# Designing a minibinder against an EthD domain-containing protein

The target is an EthD domain-containing protein from Dothideomycetes, and the sequence shown may be only one domain of it.

Target sequence: MSAKPYLKISLFIKKLPQISAEQFRAHWKGQHVDIAKANKTFMKNVRKYNQVHILPELKELARAFGQPTIDADGVAEVWVDNLDAWKEIASDEEFITKILPDEKLFLQHPIAIMLSQDHLVISEKD

Its site consists mainly of helical residues between W86 and K104, with D92, H109, P110 and I111 in loops and L11 in a strand. All structures and binding effects here are computed, and none is measured.

The starting binder has 85 residues: SSEEARELLRQLEEAAENGDPEEALRKLREMREKGFLSEEEYEKAKKALNLLFTLIIQAGIDPEESEDGREARKILDEIKEKLSQ

Predicted structure:
Amino acid sequence: MSAKPYLKISLFIKKLPQISAEQFRAHWKGQHVDIAKANKTFMKNVRKYNQVHILPELKELARAFGQPTIDADGVAEVWVDNLDAWKEIASDEEFITKILPDEKLFLQHPIAIMLSQDHLVISEKD
Amino acid sequence: SSEEARELLRQLEEAAENGDPEEALRKLREMREKGFLSEEEYEKAKKALNLLFTLIIQAGIDPEESEDGREARKILDEIKEKLSQ
């Protein structure tokens, strides 16, 4: 039984204009994940990590729907115990020397952030 | 404290101004290795410096506009002041 909700960190990212959406997705799912999983501080502090891929065709569907949309190509979702756990990741030497340089290869800085808590209302249905 | 410590600090600050985190971290490690910083001081300075780089690079902000950035700067200033004695 889960004892308490985690703090959810959502990082809204946009691909570099000079690469394709396919290149962005492949790099993010592949090499960037490998680098993150190799980071001891990241692995120590992260309880869950999910990638929301905002595919070009889904962006078109959302735009055609007519509501305001978020201007992003993806959302990195990271769950941690508290903000201090995230700050430990953000102050890690290998975050600076390995994660941030890899980000420059495929996404734009700055990255917008959202702090939240999930409240599950309906579990998965068939 | 020594001329050498102050020169390393200058080189660290120059590397940071040039946007070279790896060189700045190398200079900080050299200060620890030469005995200018205790292990505790080195670890505090390293975390503060890394956070400042994250704020500048990933967040794209002036660290002085962030409470965490101001605290990180305060930590580094205290160490800088010690090394200048």

Mutations always refer to the binder. Each design is made from, and compared with, the best one so far, called the reference.

Design 1. Binder Q58, in helix 3, rests against target L100 and I111, hydrogen-bonds to E103 and pairs its backbone with that of I111. What happens to binding with Q58->R? Prediction: it decreases sharply, and no reliable complex emerges. Arginine could in principle pair with E103, but its longer side chain may fit this spot less well. The starting binder remains the reference.

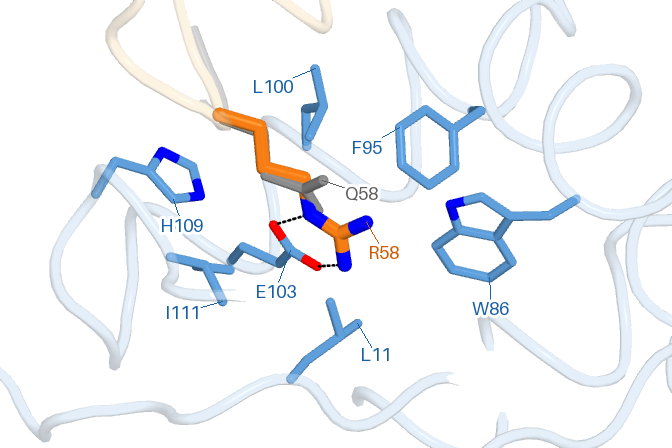
Q58->R near target L100, E103 and I111, with the old side chain gray, the new one orange and target residues blue. Here and below, any dashes link polar atoms that lie close in one sampled model; a bond that most other predictions lack is treated as absent in the text.

Design 2. Binder E22, in helix 2, lies against target T97, while A59 grazes P110 beside Q58's contacts. How does binding shift, if at all, with E22->Y + Q58->N + A59->S? Prediction: it shifts far downward, leaving the binder's placement uncertain. Asparagine may be too short to reach target E103, but the three mutations cannot be separated here.

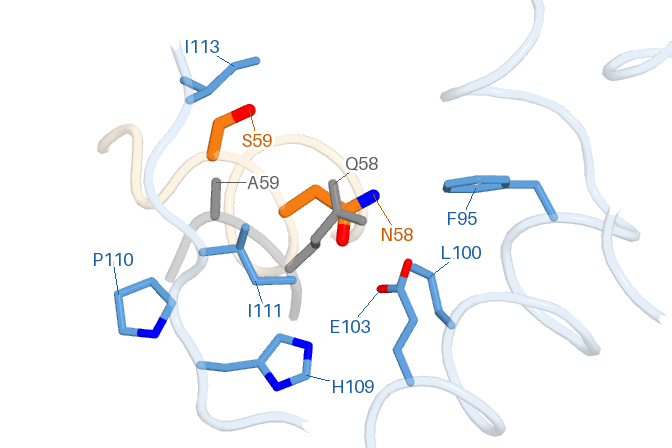
Q58->N + A59->S near target L100, E103, P110 and I111.

Design 3. Binder L25, in helix 2, leans on target E93. Is L25->F worth making? Prediction: probably not here, since binding falls steeply and the complex cannot be modelled with confidence. The ring may be hard to accommodate in this version of the interface, though no contacts are available to confirm that.

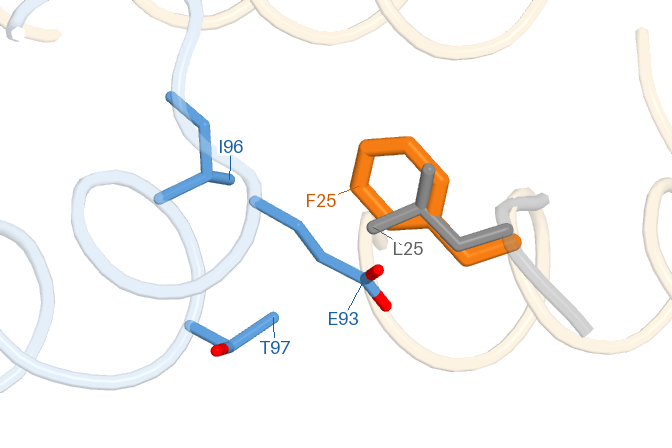
L25->F near target E93, I96 and T97.

Design 4. Binder P21, in helix 2, sits against target I96. What does P21->H do to binding? Prediction: binding decreases greatly, with no dependable docking arrangement. A compact, nonpolar proline plausibly suits the isoleucine better than a larger, polar histidine does.

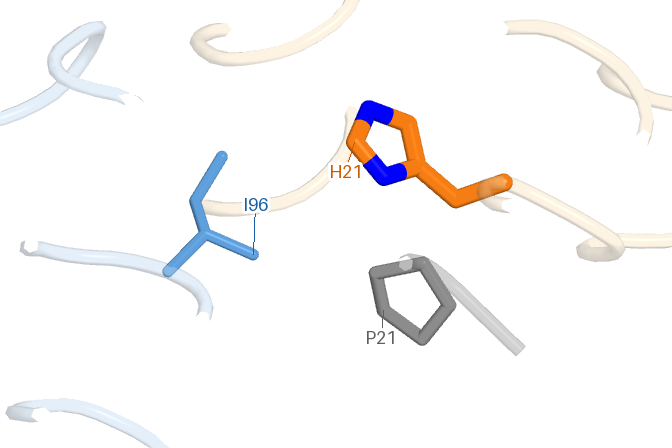
P21->H beside target I96.

Design 5. In helix 3, binder K47 brushes target S91, Q58 bonds to E103 and I111, and A59 brushes P110. Which way does binding move with K47->R + Q58->L + A59->K? Prediction: far downward, and the model finds no convincing placement. Leucine cannot make glutamine's side-chain hydrogen bond, which may contribute, although either other mutation could also matter.

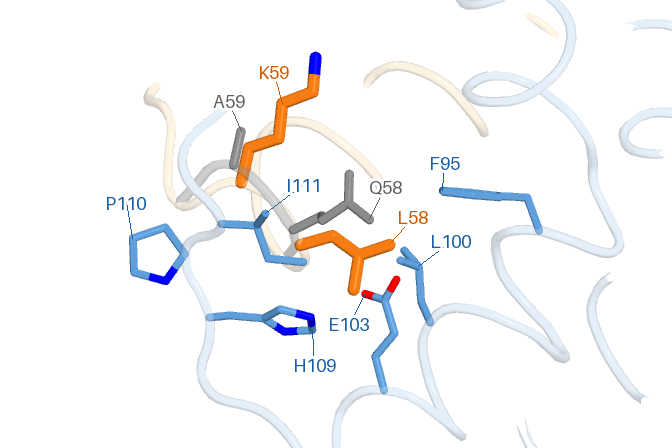
Q58->L + A59->K, laid onto the earlier design's pose, near target L100, E103, P110 and I111.

Design 6. Would L25->R, replacing the binder leucine that lies against target E93, pay off? Prediction: probably not; binding falls. R25 forms a salt bridge with E93 and meets T97, but binder R29 loses its own bridge to E93. Binder E22 also leaves target T97, and binder N50 leaves D92. The new charge pair seems to displace an existing one and unsettle its neighbors.

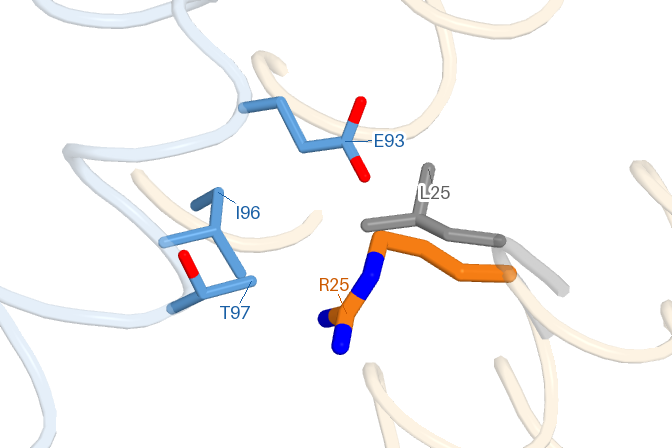
L25->R near target E93, I96 and T97.

Design 7. Binder K46, in helix 3, makes only glancing contact with target E93. What becomes of binding after K46->L? Prediction: it decreases. L46 is just as marginal a neighbor, so the contacts do not explain the drop. Losing a positive charge near the glutamate is one possibility.

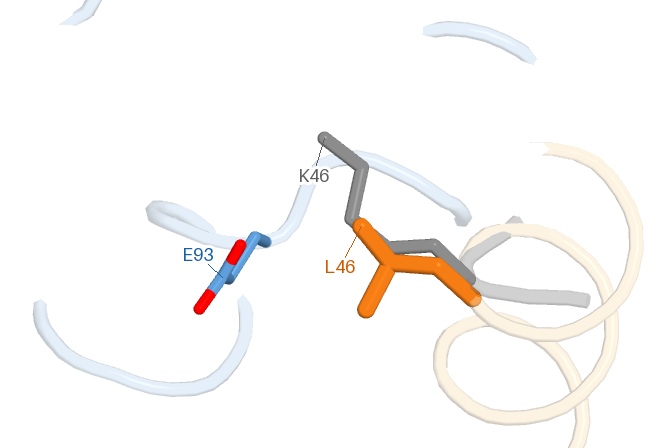
K46->L near target E93.

Design 8. Binder G60, in the loop after helix 3, just reaches target P110. Does binding shift with G60->I? Prediction: it shifts strongly downward, and the pose becomes unreliable. Glycine allows backbone angles that a branched residue resists, so isoleucine may distort the loop or crowd the target.

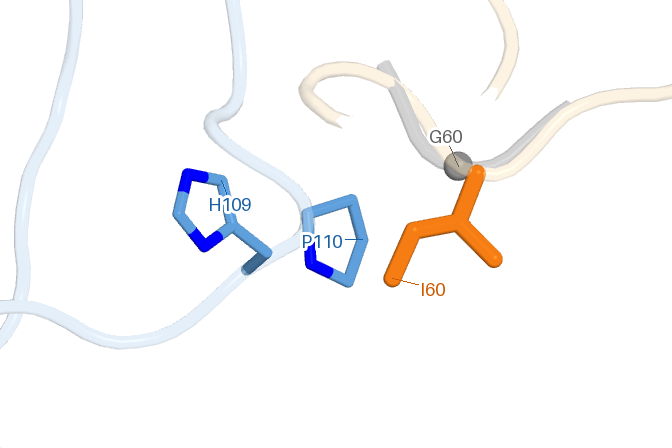
G60->I near target H109 and P110.

Design 9. Binder R29, in helix 2, forms a salt bridge with target E93, while K46 and K47 skim E93 and S91, respectively. Is R29->Y + K46->V + K47->Q worthwhile? Prediction: probably not; binding drops heavily, without a trustworthy complex. Removing three positive charges near an acidic patch is a likely cause, but no single mutation can be blamed.

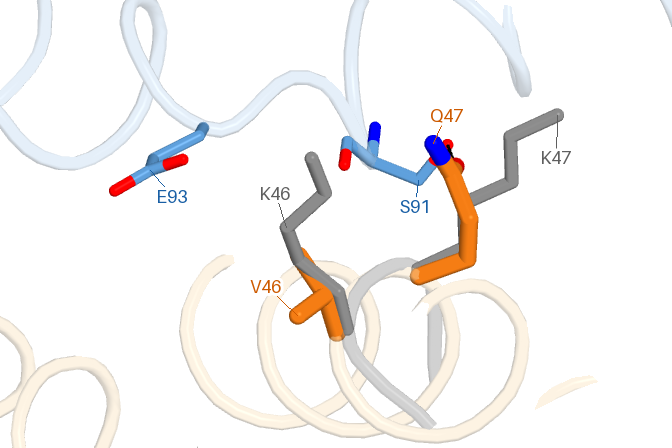
K46->V + K47->Q near target S91 and E93.

Design 10. Suppose binder L25, against target E93, undergoes L25->H. What happens to binding? Prediction: it decreases. H25 hardly reaches E93, and the contacts of binder E22 with target T97 and binder N50 with target D92 disappear. As with arginine, a polar replacement appears to loosen the surrounding interface.

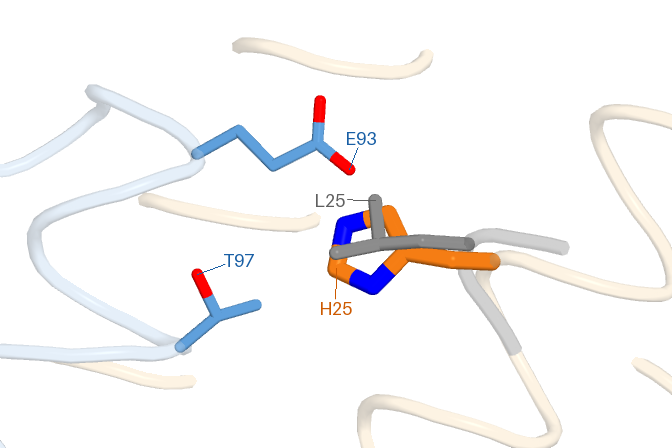
L25->H near target E93 and T97.

Design 11. Binder Q58 reaches target L100, E103 and I111. How does binding respond to Q58->N alone? Prediction: it shifts far downward, with no well-defined complex. The amide is retained but sits one carbon closer to the backbone, suggesting that reach matters. This mutation by itself could account for the outcome of design 2.

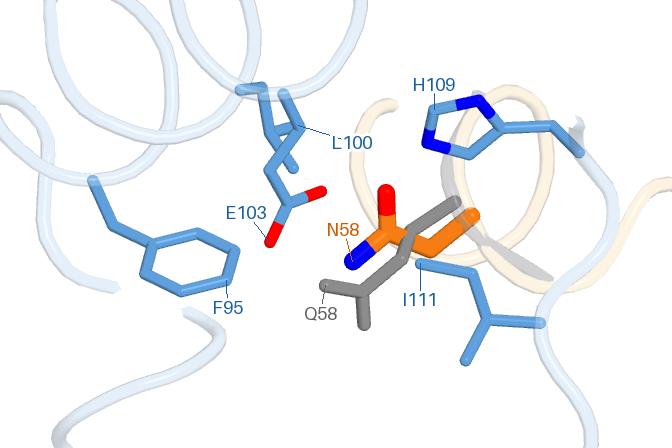
Q58->N near target L100, E103 and I111.

Design 12. Binder I57, in helix 3, nestles against target L100, and its backbone hydrogen-bonds to H109. Is there anything to gain from I57->F? Prediction: probably not, as binding falls. F57 only skims L100, K104 and H109, and the hydrogen bond is gone. The ring apparently trades a close fit for loose contacts.

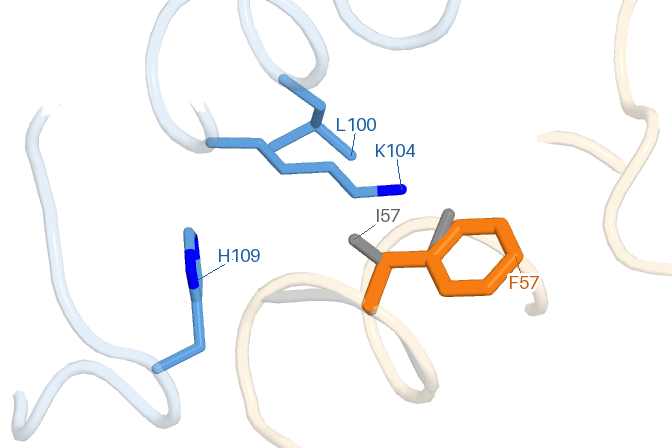
I57->F near target L100, K104 and H109.

Design 13. Binder T54, in helix 3, contacts target A90 and F95 and hydrogen-bonds to the A90 backbone. What follows for binding from T54->F? Prediction: it increases greatly. F54 gives up the hydrogen bond but keeps both neighbors and reaches W86. Covering this nonpolar, aromatic patch probably outweighs the lost bond. This design becomes the reference.

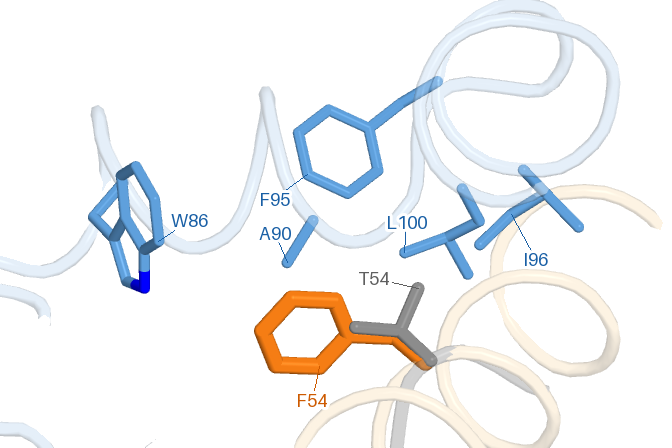
T54->F near target W86, A90 and F95.

Design 14. Binder N50, in helix 3, hydrogen-bonds to the backbone of target S91 and touches S91, D92, E93 and I96. How does binding shift, if at all, with N50->S? Prediction: it shifts upward. S50 keeps only the contact with S91, but binder L51 now settles against target A90 and S91. The smaller residue may let the helix sit closer. The new reference carries F54 and S50.

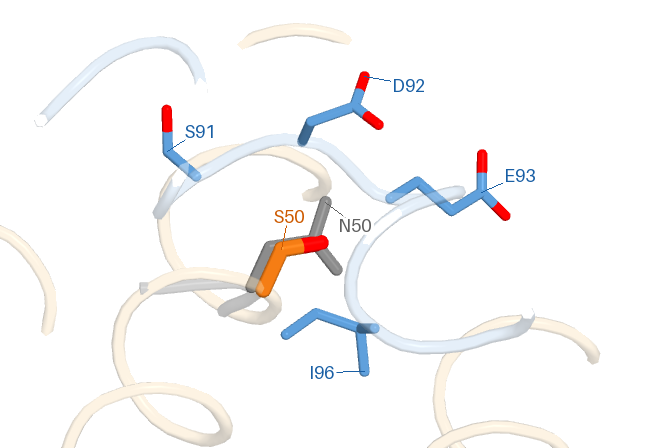
N50->S near target S91, D92, E93 and I96.

Design 15. Binder Q58 still meets target L100, E103 and I111. Is Q58->R worth making on this reference? Prediction: probably not; binding falls, though less than in design 1. R58 keeps the backbone bond to I111 and the contact with L100, adds F95 and forms a salt bridge with E103. These contacts do not explain the loss, though partly burying a long, charged side chain may be costly.

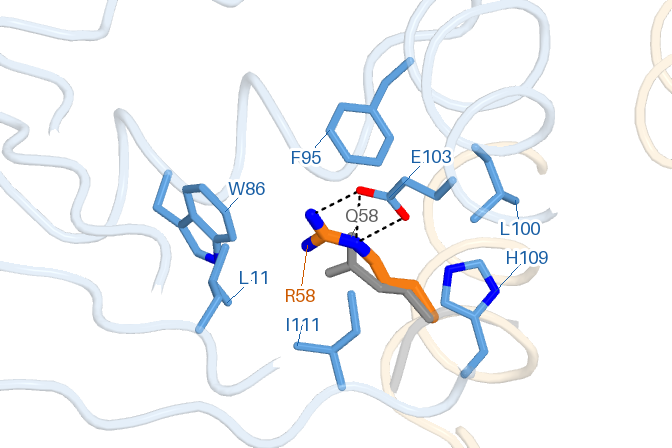
Q58->R near target F95, L100, E103 and I111.

Design 16. Binder K47 lies at the fringe of target S91. What happens to binding with K47->R? Prediction: it stays about the same. R47 has the same charge and the same faint contact, so the exchange probably alters little. The reference keeps K47.

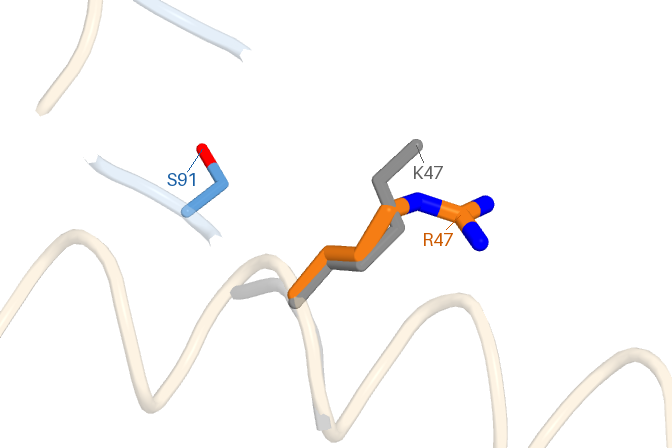
K47->R near target S91.

Design 17. In helix 3 of the reference, K46 forms a salt bridge with target E93, F53 rests on I96, and F54 on A90 and F95. Where does K46->D + F53->W + F54->Y take binding? Prediction: far downward. W53 and Y54 keep those partners, but D46 puts a negative charge close to E93. Binder Y42 gains a hydrogen bond to E93, while binder L51 and I57 lose target A90 and L100, respectively. Repulsion is a plausible cause, though the larger aromatic side chains may share responsibility.

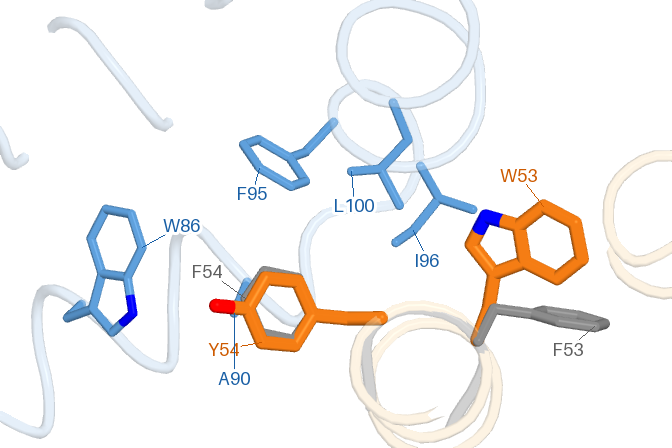
F53->W + F54->Y near target A90, F95 and I96.

Design 18. In the reference, E22 grazes target T97, L25 leans on E93, and K47 grazes S91. Is E22->Q + L25->F + K47->R worth it? Prediction: probably, yes; binding rises. Q22 touches T97 and hydrogen-bonds to its backbone, F25 spans E93, I96 and T97, and R47 sits against S91. Binder S50 gains a hydrogen bond to the E93 backbone, although binder K46 loses its salt bridge and L51 leaves target S91. No single mutation earns the credit. The contrast with design 3 suggests that F25 depends on its companions or on the earlier changes in helix 3. All three mutations enter the reference.

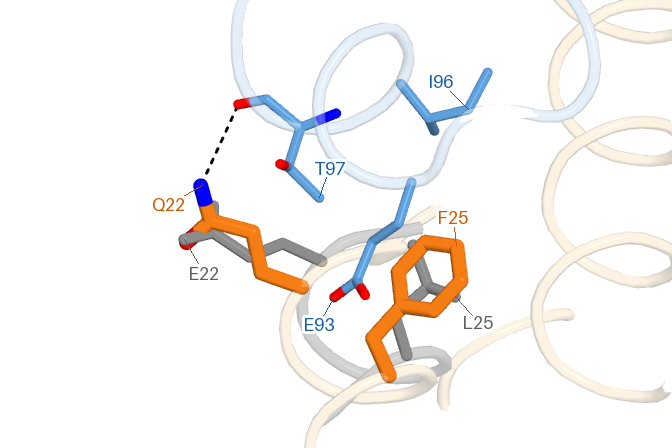
E22->Q + L25->F near target E93, I96 and T97.

Design 19. Binder S50 now touches target S91 and D92 and hydrogen-bonds to the E93 backbone. What does S50->V do to binding? Prediction: it decreases sharply, and no credible pose remains. Valine has no hydroxyl for that bond, and its branched side chain probably crowds a tight, polar spot. The reference is unchanged.

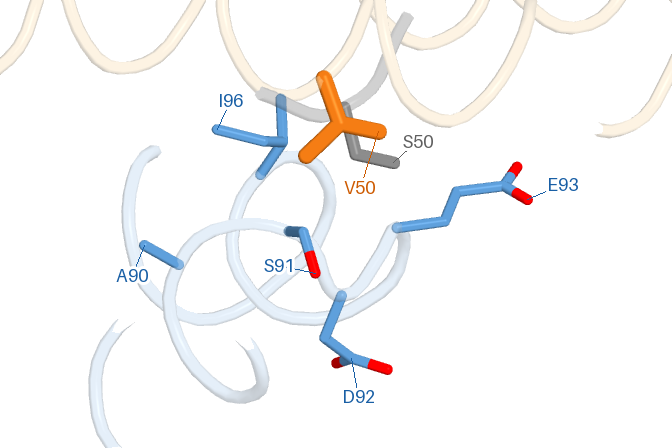
S50->V near target S91, D92 and E93.

The best overall is design 18, which differs from the start by E22->Q + L25->F + K47->R + N50->S + T54->F. It has a confidently modelled interface and is predicted to bind far better than the starting binder.

Final sequence: SSEEARELLRQLEEAAENGDPQEAFRKLREMREKGFLSEEEYEKAKRALSLLFFLIIQAGIDPEESEDGREARKILDEIKEKLSQ

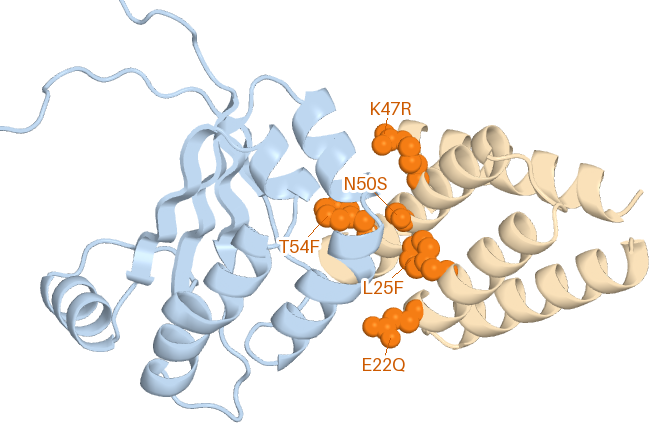
The whole final complex, with the target pale blue, the binder pale orange and side chains that differ from the start as orange spheres.

For this target, the predictions favor an interface carried by binder helix 3 and supported by helix 2. The clearest gain comes from phenylalanine at binder position 54, over target W86, A90 and F95. Position 50 favors a small, polar serine beside target S91 to E93, and position 58 favors glutamine, whose length and amide appear to suit target E103. Nonpolar binder residues P21, F53 and I57 cover target I96 and L100. Positive side chains at binder positions 29 and 46 complement target E93, while binder D68 pairs with target K87, a contact no design tests. Binder Q22, F25 and R47 are favored as a group, once S50 and F54 are present.

The predictions argue against replacing binder Q58, putting bulky residues at 21 or 60, or using an aromatic ring at 57, valine at 50, or arginine or histidine at 25. They also disfavor removing or reversing the positive charge near target E93.